Interviewer: What surface of the target does the binder cover?

Designer: The target is a peptidyl-prolyl cis-trans isomerase, and the binder, a nanobody, covers a patch formed by a strand, a short helix and nearby loops. Every structure and outcome here is a computed prediction, untested by experiment.

Interviewer: The target sequence is: MTTSPIATATATMHTNRGDIKIALFGNHAPKTVANFVGLAQGTKEYSTTNASGGSSGPFYDGAVFHRVIGGFMIQGGDPTGTGRGGPGYKFEDEFHPELVFDKPYLLAMANAGPGTNGSQFFITVGQTPHLNRKHTIFGEVVDPDSRGVVDAIANTATDRGDRPTEPVVIESVTVS

The starting nanobody is: EVQLVESGGGLVQAGGSLRLSCVASGILVERRPLAWYRQPPGNERDWVATIYKEELWYADSVKGRFTVSRDNAKNTLYLQMNSLEPEDTATYYCWDFRSKIWGQGTLVTVSS

Structure prediction before any mutation:
Amino acid sequence: MTTSPIATATATMHTNRGDIKIALFGNHAPKTVANFVGLAQGTKEYSTTNASGGSSGPFYDGAVFHRVIGGFMIQGGDPTGTGRGGPGYKFEDEFHPELVFDKPYLLAMANAGPGTNGSQFFITVGQTPHLNRKHTIFGEVVDPDSRGVVDAIANTATDRGDRPTEPVVIESVTVS
Amino acid sequence: EVQLVESGGGLVQAGGSLRLSCVASGILVERRPLAWYRQPPGNERDWVATIYKEELWYADSVKGRFTVSRDNAKNTLYLQMNSLEPEDTATYYCWDFRSKIWGQGTLVTVSS
């Protein structure tokens, strides 16, 4: 399908590199969208330390994009910034036949295999068909200015571990 | 300038094997996500396999029959194709995710 699904909400990630507006697909991935929104707003309970060092409240405030691969994707949502952190729980995948990795700028859950979704997510910057039916797609960056911010982050300098040498920080996330 | 040059295609009998090569210049294959695609006659390009570092991905239609690999010293990406079927007939391309450059392709024809 070449057209975007109908968004049920919009998230704006306010980063130190600019704002990223993301259409969220709550009808296609309801559990995943609810998890993301709940963590972003601090309304979902978690048992780990959030990115600001607290045990409650907005989970992603202060989190970094810790893994950036130009031409592929940018990944964040780990409060520890190590790639191994999360909210202290895991939940099931939500694959939808209409949502495939056939275009850039899709928001999807990172994982460590089937049914291991937590808090980490990535935004693609190219077609990534190898990820089909392995990662829940739950949103899309549609706005051209926001796509420009994603592209700039994707092209930032990184070390051999794909970590930005100058941190890219999610300062806050608002949902409307 | 990034260049990708595929070779190794040809005519092969069903059940046979071929090894395709993609020689890269302007990039280091060890540092890039790279893929093989194929375009059957009269059809769109289809994804075949992706490699990045130790991670390998394969399309369901080729899993178990095709193996992607690289030789960092020769800066070359390989596709080993075994148990070839007539449906594997296509022009095969290598792709660099970052530069978004295609090679010119190499034709594989599998006869029954």

How do they meet?

Designer: Numbering each chain sequentially, with no antibody scheme, binder W47, T50, W57 and F97 gather around target H130 in the helix. Binder P33 and Y52 lie against target I69 in the strand, and binder Y52 and K53 reach the loop carrying target D162.

Interviewer: Take that as the reference, the best design so far. What does R31L/R98K do?

Designer: Predicted binding is about unchanged. In CDR1, binder R31 lies against the like-charged target R160, whereas leucine has no lasting contact. In CDR3, lysine keeps the contact with target G70, and binder F97 gains one with target G71. The reference stays.

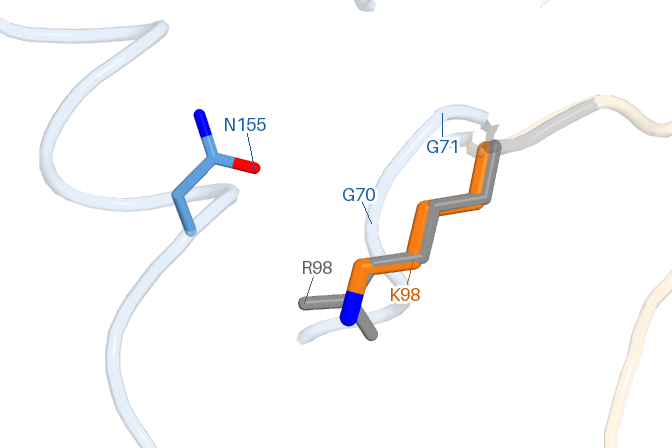
R98K near target G70, G71 and N155, with the old side chain gray, the new one orange and target residues blue. These views use one predicted model apiece and draw its polar contacts as dashes; the text counts only contacts that most of the models share.

Interviewer: What about R32H, in CDR1?

Designer: It ranks better and becomes the reference. Neither side chain holds a contact with the target, so the contacts don't explain the gain.

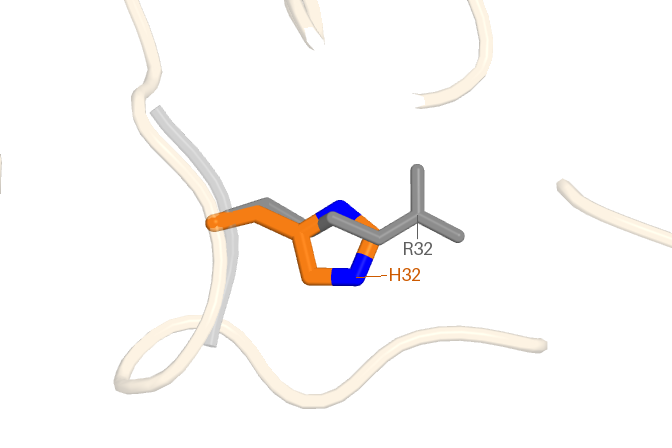
R32H, with no target residue close enough to draw.

Interviewer: And F97H?

Designer: Computed binding goes down, so we keep phenylalanine. It rests against target H130, while histidine only grazes that residue, G70, G71, Q127 and T128. Binder Y37 picks up target P129, but the smaller, more polar ring probably fills this space less well.

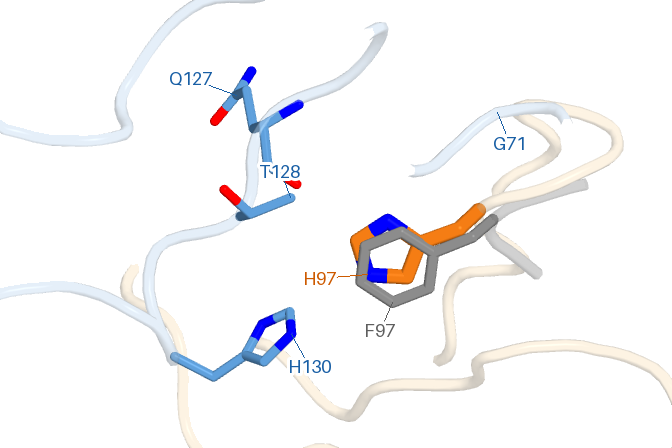
F97H near target G71, Q127, T128 and H130.

Interviewer: How does E30S fare?

Designer: It is predicted to be harmless but no help, and is left behind. This CDR1 position has no stable contact with either side chain.

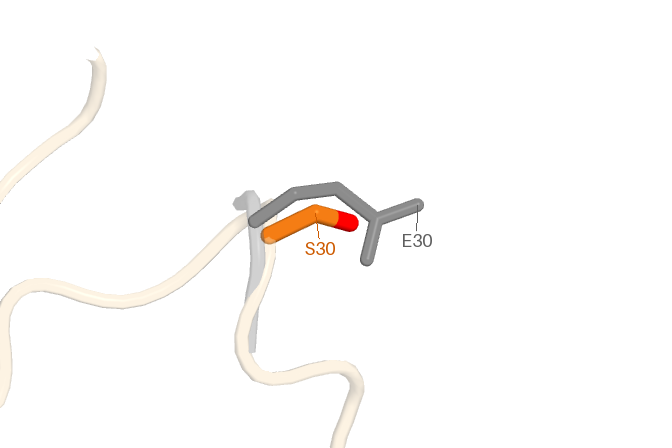
E30S, with no target residue within drawing range.

Interviewer: What happens with K53G/W57V, in CDR2?

Designer: The variant is expected to be a far weaker binder and is dropped. Binder K53 forms a salt bridge with target D162 and a hydrogen bond to the backbone of R160, while binder W57 covers target H130 and K134. Glycine and valine remove the charge and the broad ring, and the variant cannot be placed reliably. Either loss, or both, could be responsible.

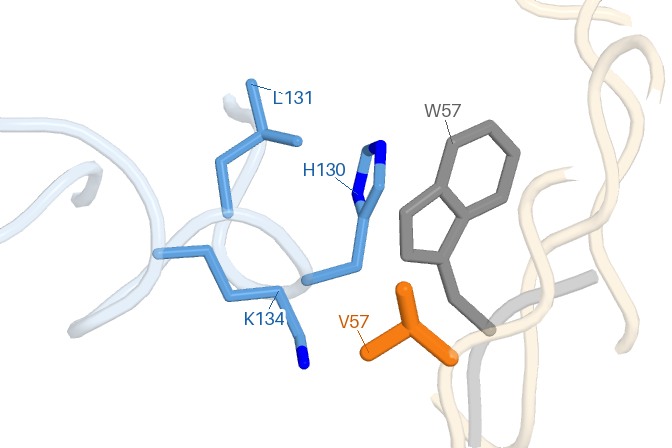
W57V near target H130, L131 and K134.

Interviewer: And T50V/F97L?

Designer: This pair is predicted to bind better and becomes the reference. Valine touches target H130 as threonine does, with a methyl replacing the hydroxyl. Leucine only brushes target G71, F72 and H130. Elsewhere, binder E55 gains a salt bridge with target R67, binder Y52 settles against target D162, and binder W57 trades target K134 for L131. That suggests a small resettling, which this variant cannot assign to either mutation.

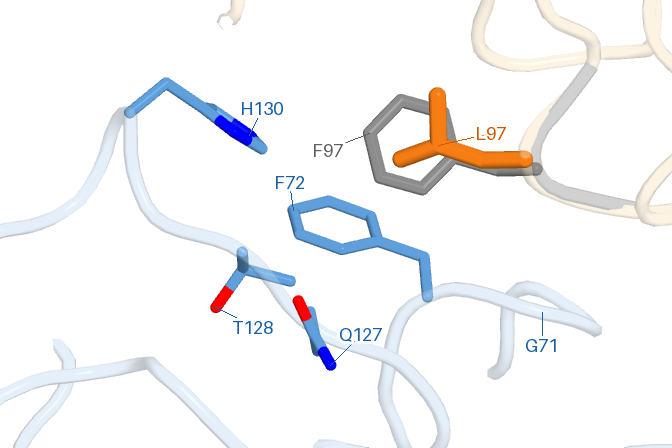
F97L near target G71, F72, Q127, T128 and H130.

Interviewer: What does R98K do alone?

Designer: It ranks about level, so arginine stays. Both long, positive side chains lie against target G70.

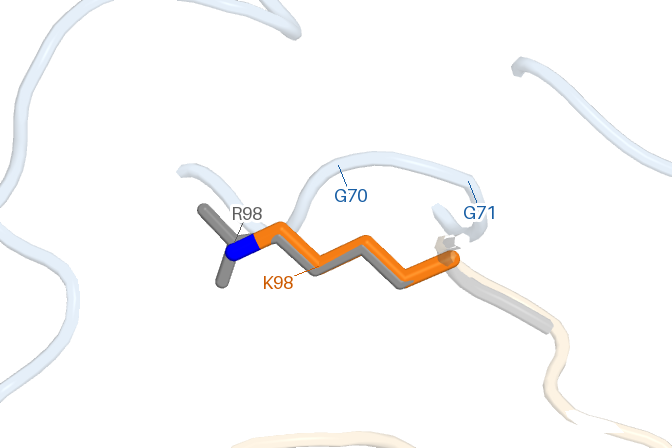
R98K beside target G70 and G71.

Interviewer: How about P33A/Y52W?

Designer: Computed binding falls sharply, and the pair is discarded. Binder P33 touches target I69 and F72, and alanine loses both. Tryptophan keeps the tyrosine's contacts with target I69 and D162, including the hydrogen bond. Binder W57 gains target F72 and binder R98 gains target G71. Lost hydrophobic contact at 33 is a plausible cause, though the bulkier ring at 52 may contribute.

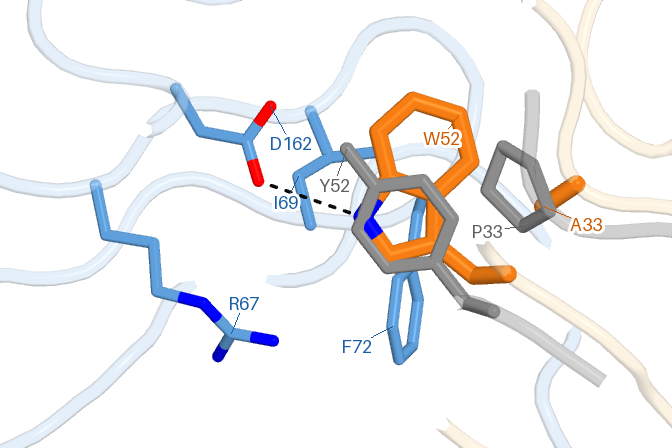
P33A/Y52W near target R67, I69, F72 and D162.

Interviewer: And P33T/L97E?

Designer: It ranks far worse, so the reference holds. Threonine merely skims target I69 and loses F72. Glutamate lies against target G71 and F72, and binder K100 gains a hydrogen bond to the G71 backbone. More contact need not help: a charge beside a nonpolar ring may be costly, as may the looser fit at 33.

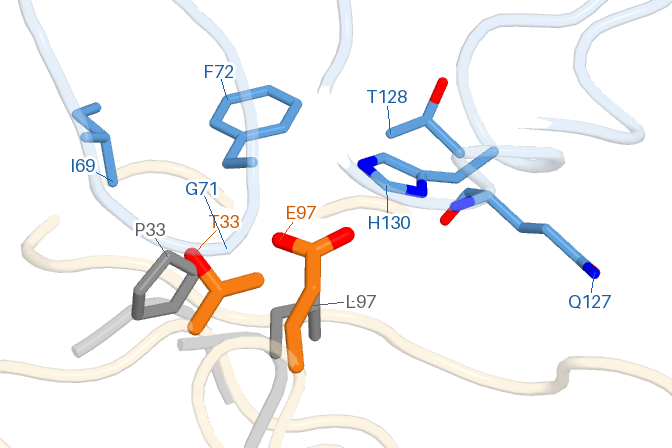
P33T/L97E near target I69, G71, F72 and H130.

Interviewer: What comes of P33F/Y52W?

Designer: The pair is predicted to be very harmful and is not kept. With no dependable placement, there are no new contacts to read. Two enlarged side chains may crowd the space around target I69.

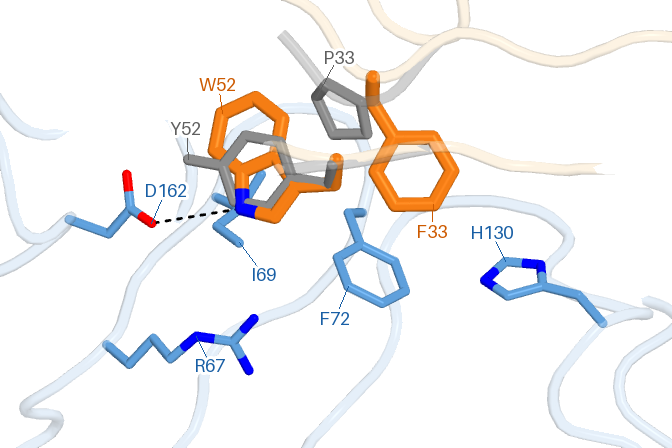
P33F/Y52W near target R67, I69, F72 and D162.

Interviewer: And P33I/Y52K?

Designer: This variant is predicted to bind far worse and is dropped. Its position on the target is uncertain too. It replaces both residues lying against target I69, one with a branched chain and one with a flexible cation, and their effects cannot be separated.

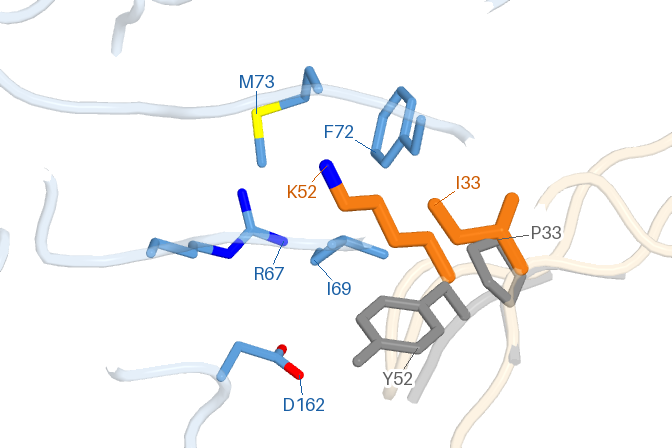
P33I/Y52K laid onto the reference's pose, near target R67, I69, F72 and D162.

Interviewer: What about P33M/L97Y?

Designer: Computed binding goes up, making this the reference. Methionine keeps target F72 but gives up I69. Tyrosine sits firmly against target G71 and H130, which leucine only brushes, while binder W57 loses target L131. A flexible nonpolar chain may suit F72, and a flat ring may suit the glycine and histidine, but the credit belongs to the pair.

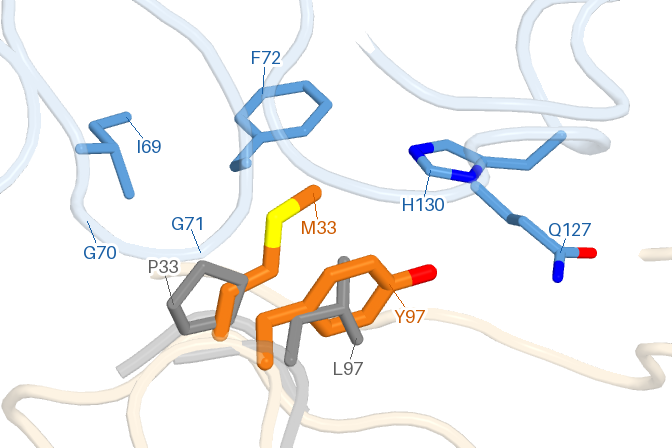
P33M/L97Y near target I69, G71, F72 and H130.

Interviewer: How does E30D/V50T do?

Designer: It ranks worse and is set aside. Position 30 still holds no contact. Threonine touches target H130 as valine does, but binder Y97 loses target G71.

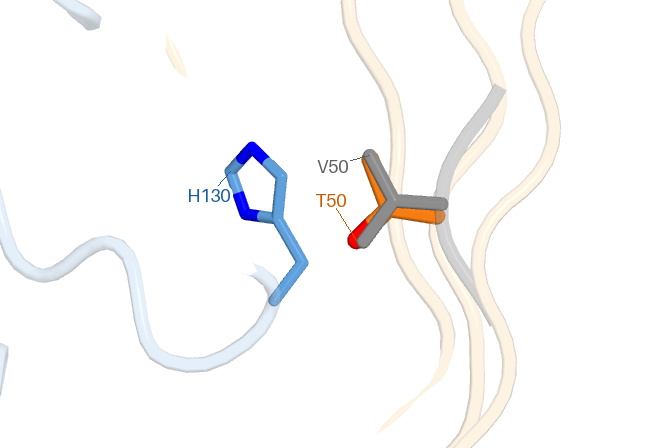
V50T, from the E30D/V50T variant, beside target H130.

Interviewer: And V50T by itself?

Designer: It is expected to be a weaker binder, so valine stays. The contact with target H130 persists, and binder Y97 again loses target G71. This mutation alone is enough for a drop, suggesting that a nonpolar group suits this spot better than a hydroxyl.

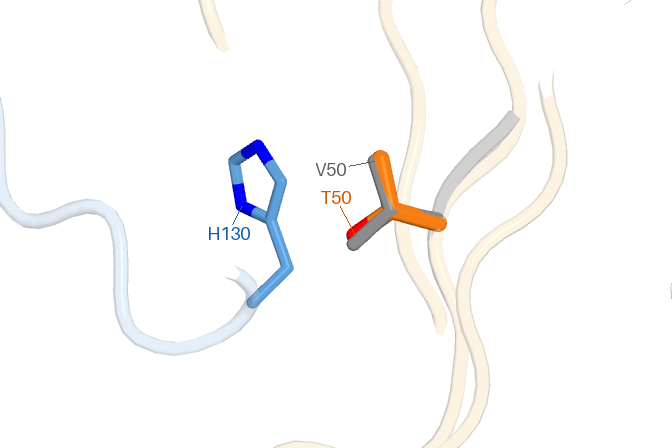
V50T beside target H130.

Interviewer: What does R98K do on this reference?

Designer: Predicted binding hardly moves, and arginine remains. Either residue reaches target G70, so the guanidinium group seems dispensable.

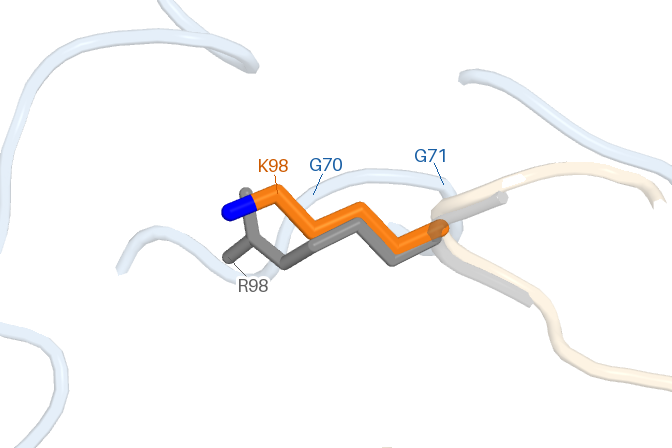
R98K next to target G70 and G71.

Interviewer: And Y52R?

Designer: The mutation is predicted to be harmful and is not adopted. Arginine keeps the contact with target I69 and replaces the hydrogen bond to D162 with a salt bridge, while binder W57 regains target L131. However, it brings a positive charge close to target R67. That repulsion, or losing the ring, may outweigh the salt bridge.

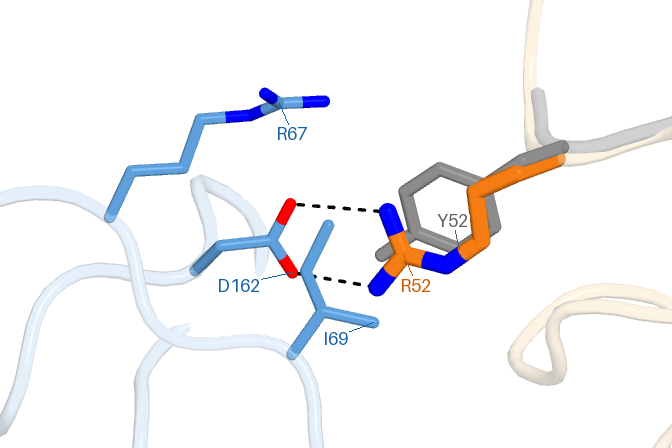
Y52R near target R67, I69 and D162.

Interviewer: Which design is best overall?

Designer: The one carrying R32H/P33M/T50V/F97Y, which ranks far better than the start and has a confidently predicted interface. Its sequence is: EVQLVESGGGLVQAGGSLRLSCVASGILVERHMLAWYRQPPGNERDWVAVIYKEELWYADSVKGRFTVSRDNAKNTLYLQMNSLEPEDTATYYCWDYRSKIWGQGTLVTVSS

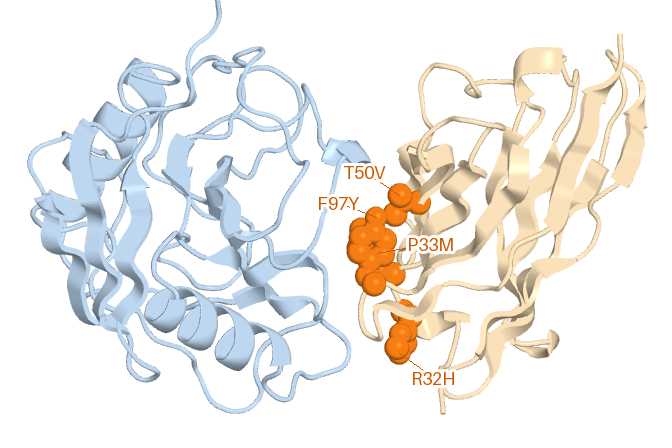
The final complex, with the target pale blue, the binder pale orange and side chains that differ from the start as orange spheres.

Interviewer: So what does this target want from a binder?

Designer: The predictions favor aromatic and nonpolar side chains around target H130: binder W47, W57, Y97 and V50. Beside target F72 they favor binder M33, though only as tested together with Y97. On the charged side, the best design has binder Y52 bridging target I69 and D162, binder K53 pairing with target D162, and binder E55 pairing with target R67. Histidine is preferred at binder 32 for reasons unseen, while 98 accepts either arginine or lysine.

They argue against threonine at binder 50, histidine at 97 and arginine at 52, and against stripping down K53 and W57 together. Glutamate at 97, tryptophan or lysine at 52, and alanine, threonine, phenylalanine or isoleucine at 33 also deserve caution, although each appears only within a pair.